User: A tryptophan, with its broad indole ring, stands among the charged residues of one helix in my target, an HTH arsR-type domain-containing protein. How should I read variants of a 68-residue minibinder against that site?

Target sequence: MNKGNAILTPDAKELDALSELHKALGDYTRIRILWLLMKREWCVSELAGEMKMTESAISHQLRILRSARLVIGHKAGKNVFYSLTDEHVRWILEKTYDHISEQ

Starting binder: QTLSELRMGNLQESAAHIKRALEKGEGDKDFYRERFTGMVKRFFSDERNEDLREQAREVYRAFLKVVN

Predicted starting complex, target first:
């Protein structure tokens, strides 16, 4: 038995999921959205105003992020507000920021 | 801008937003309590600066008065 193999190698399904997550992260506009969501939840109209984009364009980006499970929606009043899915997403954003700042 | 300053600013902004939302009768106290508490717990697991940790405690105490 080889303990290293049991712990460290993603299978093909896991590699696919990791690849799709990184594709969703690998966009300038989506990174900007995610960093706004680091601060607090935002609805589509707020993000559109802050980023100077149309609501349709923001909604499109949020669908991609939600499909990658990077954001979740929650109703507050008549609007849906988006936030980061969980602490793992926040950690990824912080650690990648930390990495580029070390250079 | 350090990551520590960013984390502290994010706690403050999140708490302020939640307070405003609940004052409008919007959102869900239980949802906000769970998510903000998680955010604070992670802050304490990552942050070693005692001044910032004390600021986070004060933000959290004020937050709990709003959602409890």
């Amino acid at each position: 038995m080889n303990k290293g193999n049991a712990i460290l190698t993603p299978d093909a399904k896991e590699l696919d999921a990791l690849s799709e997550l990184h594709k969703a992260l690998g966009d300038y506009t989506r990174i900007r959205i995610l960093w706004l969501l680091m601060k607090r939840e935002w609805c589509v109209s707020e993000l559109a105003g802050e980023m100077k984009m149309t609501e349709s364009a923001i909604s499109h980006q949020l669908r991609i992020l939600r499909s990658a499970r990077l954001v979740i929606g929650h109703k507050a009043g008549k609007n849906v507000f988006y936030s980061l899915t969980d602490e793992h997403v926040r950690w990824i954003l912080e650690k990648t920021y930390d990495h580029i700042s070390e250079q | 801008q350090t990551l520590s300053e960013l984390r502290m600013g994010n706690l403050q902004e999140s708490a302020a937003h939640i307070k405003r939302a609940l004052e409008k009768g919007e959102g869900d106290k239980d949802f906000y309590r769970e998510r903000f508490t998680g955010m604070v717990k992670r802050f304490f697991s990552d942050e070693r600066n005692e001044d910032l940790r004390e600021q986070a405690r004060e933000v959290y105490r004020a937050f709990l008065k709003v959602v409890n």

Advisor: Compare each variant with the best design so far, on which it is built. The structures and binding effects may be believable, but all are computed and none is measured.

User: Could N10D in the binder's first helix, with F31L in its second, weaken the interaction?

Advisor: Yes, the pair is predicted to weaken it. One mutation adds a negative charge and the other removes an aromatic ring. Neither this variant nor the start can be placed reliably on the target, so contacts offer no explanation.

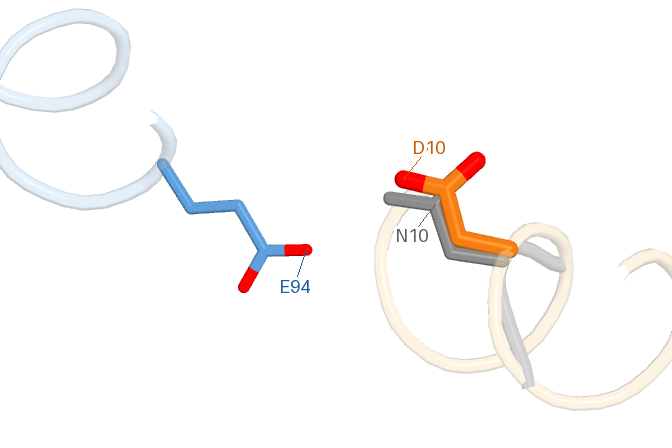
N10D and target E94, with the old binder laid onto the new pose; the old side chain is gray, the new one orange and target residues blue. In every panel, a dashed line is a polar contact in that particular model; a bond that most other predictions lack is treated as absent in the text.

User: Does F31A alone strengthen binding?

Advisor: No, predicted binding gets weaker. Alanine cuts the ring back to a methyl group. That may remove useful hydrophobic surface, but the binder's position remains uncertain.

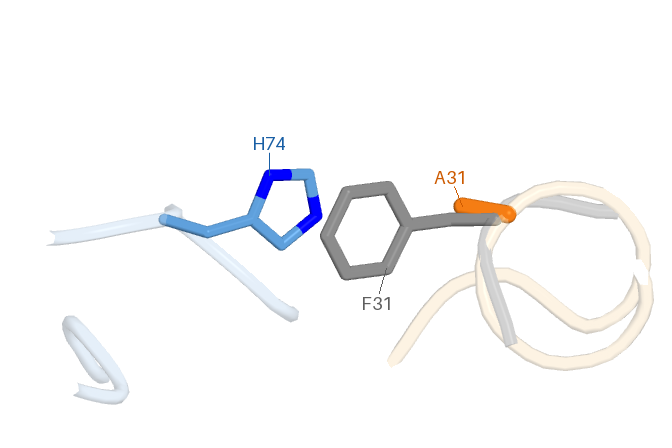
F31A and target H74, with the old binder laid onto the new pose.

User: Is the variant with R35M and R42V going to bind worse?

Advisor: Yes, it is expected to bind worse. Two positively charged residues on the second helix become hydrophobic and lose their hydrogen-bonding groups. With no dependable complex, I cannot say which loss matters.

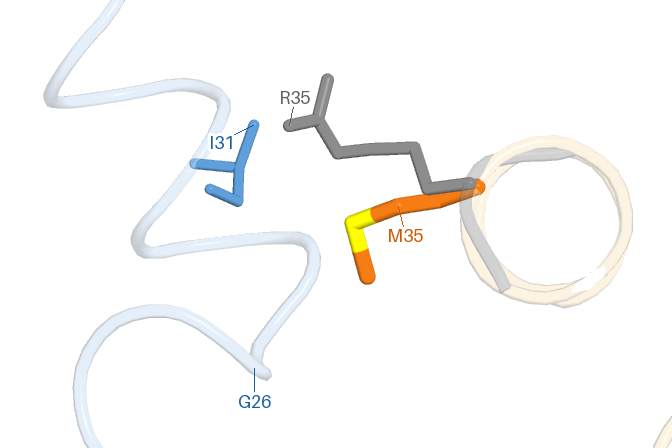
R35M with target G26 and I31, the old binder superimposed on the new pose.

User: Could F31L weaken the interaction when paired with G38N?

Advisor: Yes, the modelled interaction is weaker. The second helix loses a ring and gains an amide, and its placement is still unsettled. Every variant lacking binder F31 has fallen behind, hinting that an aromatic is useful there. The start remains the best design so far.

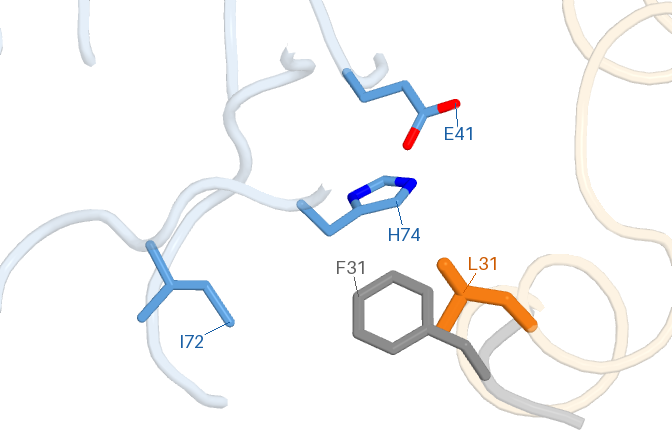
F31L with target E41, I72 and H74.

User: Does A21M, in the first helix, strengthen binding?

Advisor: Yes, predicted binding is far stronger. The binder now takes a well-defined position, with M21 against F81 on a target strand. Methionine's long, flexible, nonpolar side chain suits an aromatic face, and it probably reaches a surface that alanine cannot. A21M is carried forward.

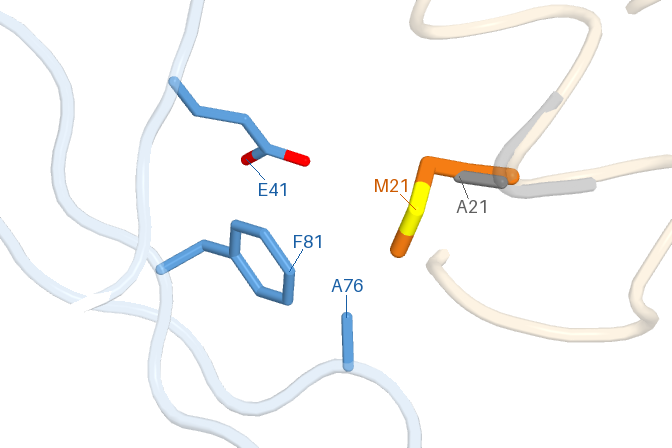
A21M with target E41, A76 and F81.

User: Is the R7H variant going to bind worse?

Advisor: Yes, worse in the prediction. R7, on the first helix, lies against target E94. Histidine keeps that contact and makes a hydrogen bond there, but it is shorter and mostly neutral, so it may complement the acid less well. Binder L3 also shifts from target E94 to Y97, and binder N10 stops touching target M38. R7 stays.

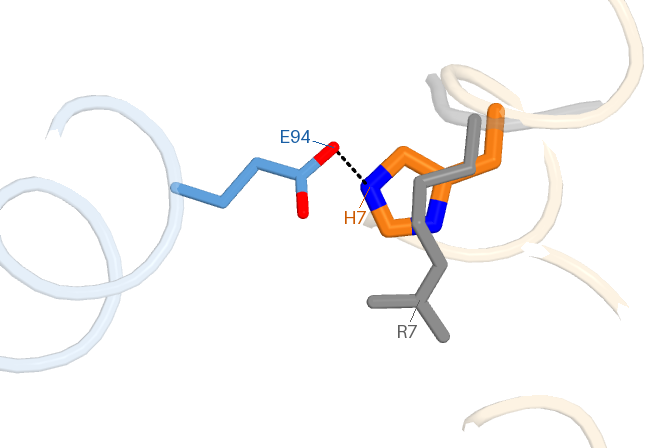
R7H with target E94.

User: Could L6F and F31W together weaken the interaction?

Advisor: Unlikely; they are predicted to strengthen it. On the first helix, L6 touches only target W35, whereas F6 also covers M38 and K39. On the second, W31 keeps phenylalanine's contacts with target I72 and H74 and adds a hydrogen bond to H74, which an indole NH makes possible. Binder N10 also gains a hydrogen bond to the backbone of target M38.

The larger side chains plausibly fill the interface better, though their shares cannot be separated. Both are kept.

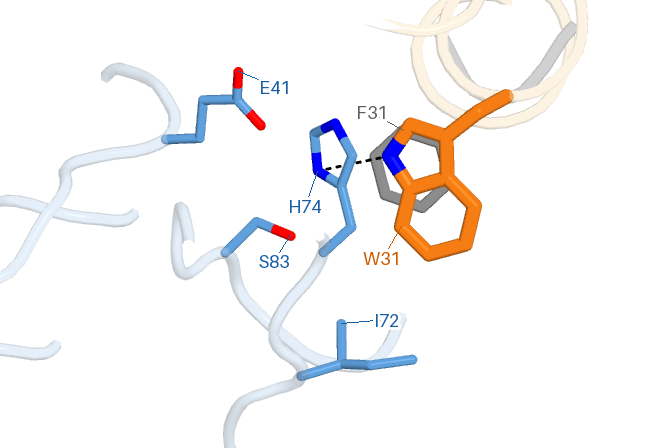
F31W with target E41, I72, H74 and S83.

User: Does E13F with E26D strengthen binding?

Advisor: No, computed binding gets much weaker, and the binder no longer has a reliable placement. Beforehand, E13 on the first helix rests against target K39 and R40, forming a salt bridge with R40, while E26 in the binder's loop touches target G77. Phenylalanine cannot pair with that positive charge, and aspartate shortens the loop residue's reach. Either could contribute, and neither is kept.

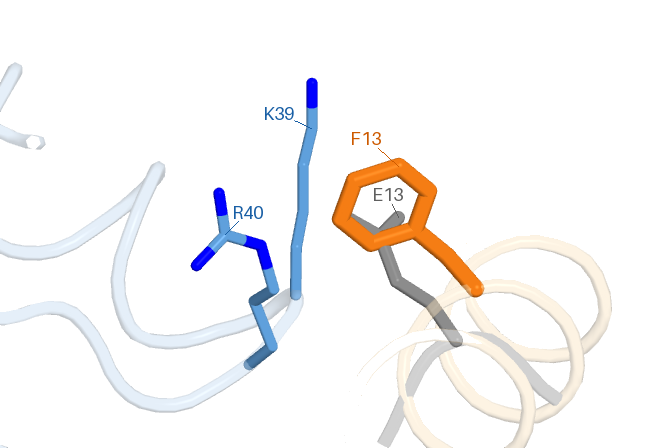
E13F with target K39 and R40.

User: Is the variant with H17D and M39Y going to bind worse?

Advisor: Yes, it is predicted to be far worse, and its arrangement on the target becomes uncertain. H17, on the first helix, sits against target R40, E41 and F81 and hydrogen-bonds to E41. Aspartate would remove the ring and put an acid beside an acid. On the second helix, M39 meets target R90, where a stiffer tyrosine might not fit. Both mutations are dropped.

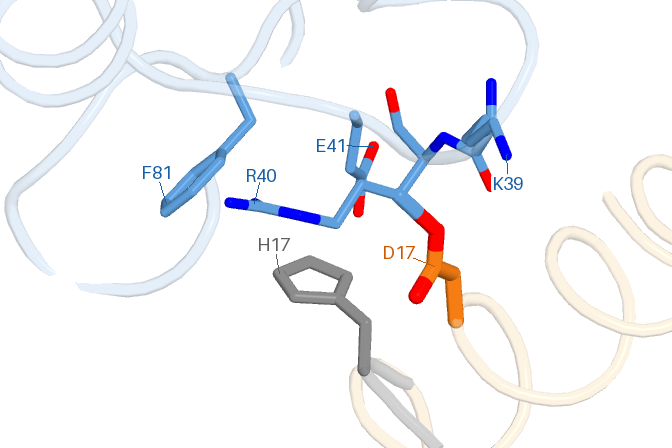
H17D with target K39, R40, E41 and F81.

User: Could N10I with G38P weaken the interaction?

Advisor: Yes, it is expected to weaken. I10 still touches target M38 and K39 but loses asparagine's hydrogen bond to the M38 backbone. Binder position 38 only grazes target E87 as either glycine or proline, although proline may strain the second helix. Binder L3 and R7 lose their packing against target E94, while binder R42 trades packing on target E87 for salt bridges with E87 and E94, close to the positive R90. Neither mutation can be singled out, and neither is kept.

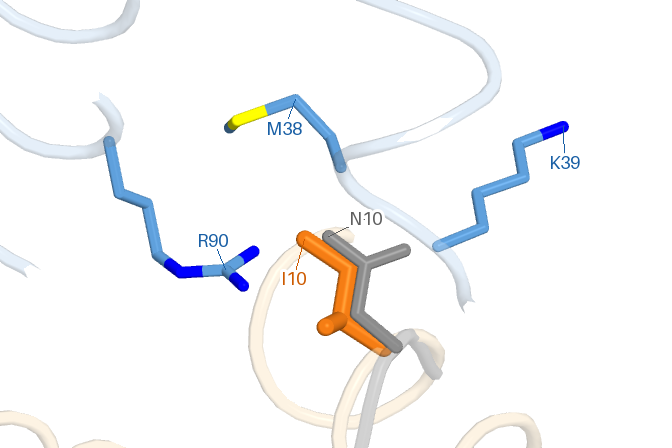
N10I with target M38, K39 and R90.

User: Does N10A by itself strengthen binding?

Advisor: No, predicted binding stays about the same. Alanine retains contact with target K39 but gives up both the packing and the hydrogen bond at M38, suggesting these are dispensable. Changes elsewhere might compensate: binder D46 moves away from target E94, and binder R48 pairs with target D98, though near the like-charged K95. The best design so far keeps N10.

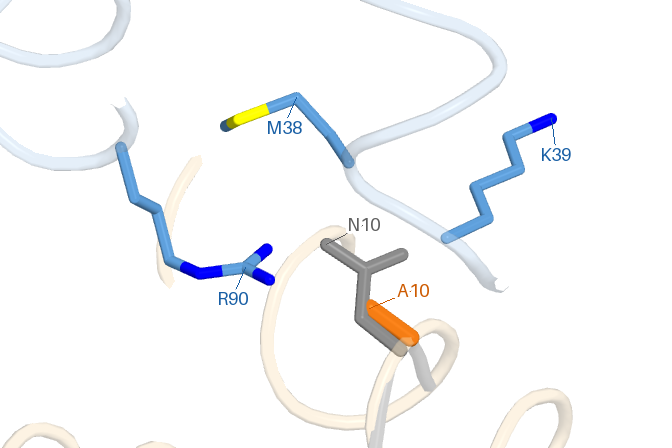
N10A with target M38, K39 and R90.

User: Is the variant with R42Y and D46E, both on the second helix, going to bind worse?

Advisor: No, it is predicted to bind better. R42 touches only target E87, whereas Y42 lies across E87, R90, W91 and E94 and hydrogen-bonds to E94. A ring suits the tryptophan and the carbon stems of its charged neighbours. Binder E46 remains near the negative target E94, as D46 is, but the longer side chain forms a salt bridge with target K95. Either mutation may help, and both are carried forward.

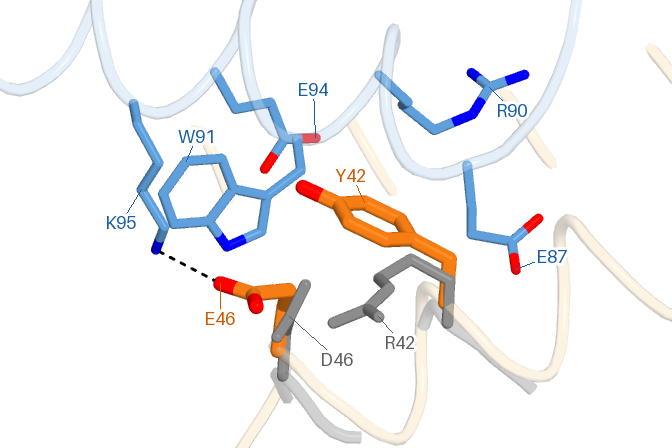
R42Y and D46E with target E87, R90, W91, E94 and K95.

User: Could E26R with R35T weaken the interaction?

Advisor: Yes, the predicted loss is large. Binder R35 leans on target I72 and hydrogen-bonds to S83 and the backbone of L84 and T85; the much shorter threonine holds no lasting contact. In the loop, R26 only brushes target N79 and F81, replacing glutamate's contact with G77. Binder E13 and H17 also lose packing against target R40 and F81, respectively. Losing the arginine's network is a plausible cause, but the charge reversal may matter too. Both are discarded.

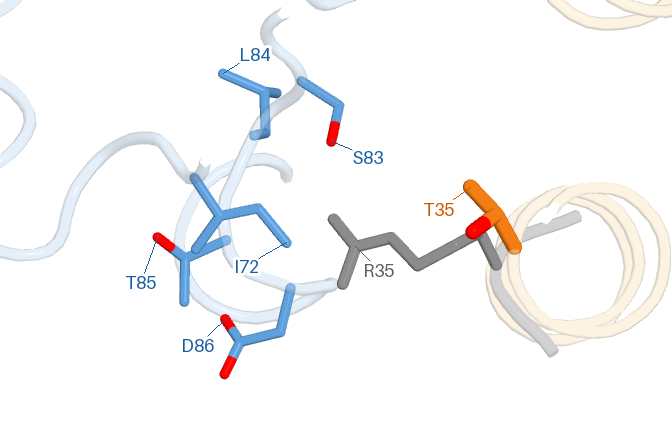
R35T with target I72, S83, L84, T85 and D86.

User: Does N10E strengthen binding?

Advisor: No, modelled binding gets weaker. Glutamate still touches target M38 and K39 and gains a salt bridge with R90, but it loses the backbone hydrogen bond and sits near target E94. Since alanine loses that bond with little effect, repulsion or the cost of partly burying a charge is the likelier reason. N10 stays.

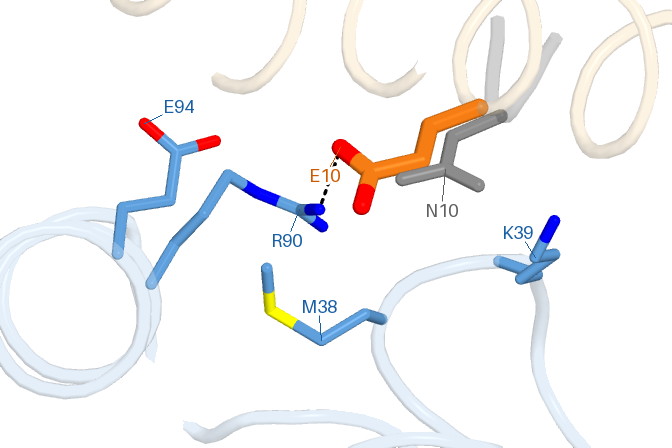
N10E with target M38, K39, R90 and E94.

User: Is the variant with N10W and Y32H going to bind worse?

Advisor: Yes, it is expected to bind far worse. W10 spreads over target W35, M38, K39 and E94 without asparagine's hydrogen bond, while binder F6 loses its hold on W35, M38 and K39. The indole seems to crowd out its own neighbour. On the second helix, H32 keeps tyrosine's hydrogen bond to target E41 but no longer nestles against E41 and H74. Either mutation may be costly, and neither is kept.

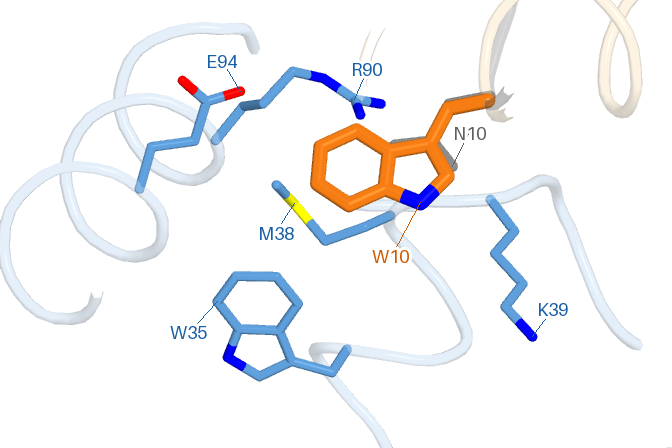
N10W with target W35, M38, K39, R90 and E94.

User: Could Y42F weaken the interaction?

Advisor: Unlikely; it is predicted to stay similar. Phenylalanine lacks the hydroxyl and loses the hydrogen bond to target E94, yet still covers E87, R90, W91 and E94. The ring therefore appears to matter more than that bond. Y42 is retained.

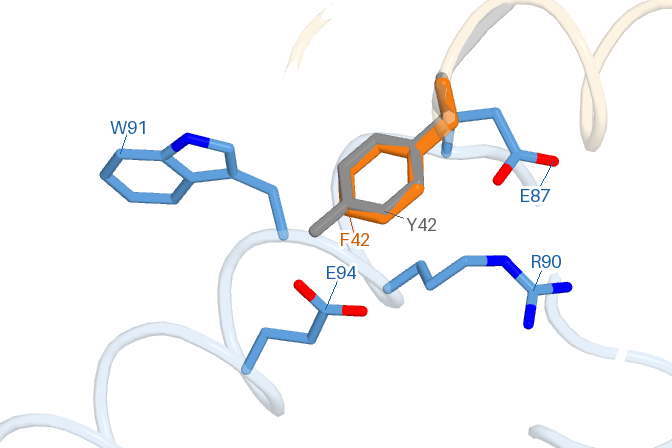
Y42F with target E87, R90, W91 and E94.

User: Which design is best overall?

Advisor: The one carrying L6F, A21M, F31W, R42Y and D46E. It is predicted to bind far better than the start, with a confidently modelled interface.

Its sequence: QTLSEFRMGNLQESAAHIKRMLEKGEGDKDWYRERFTGMVKYFFSEERNEDLREQAREVYRAFLKVVN

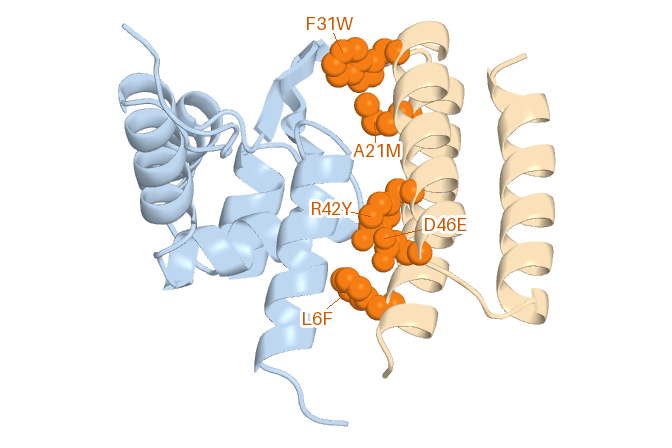
The whole final complex, with the target pale blue, the binder pale orange and side chains that differ from the start as orange spheres.

User: What does this target want from a binder?

Advisor: The predictions favor hydrophobic reach at binder position 21, where methionine meets target F81 and gives the clearest gain from a single mutation. They also favor aromatics, though these gains come from paired mutations: phenylalanine at 6 against target W35, M38 and K39, tryptophan at 31 against I72 and H74, and tyrosine or phenylalanine at 42 against W91 and its neighbours.

Around these, the favored design matches polar partners. Binder R7 pairs with target E94, binder E13 with target R40, and binder E46 with target K95. Binder H17 and Y32 hydrogen-bond to target E41, and binder R35 reaches target S83 and the adjoining backbone.

At binder position 10, the predictions favor asparagine or alanine over an acid or, less certainly, a bulky residue. Paired variants also argue against shortening R35, replacing E13 with a hydrophobe, facing target E41 with an acid, or putting proline in the second helix. A new hydrogen bond or salt bridge is no guarantee of better predicted binding if it disturbs nearby packing or brings like charges together.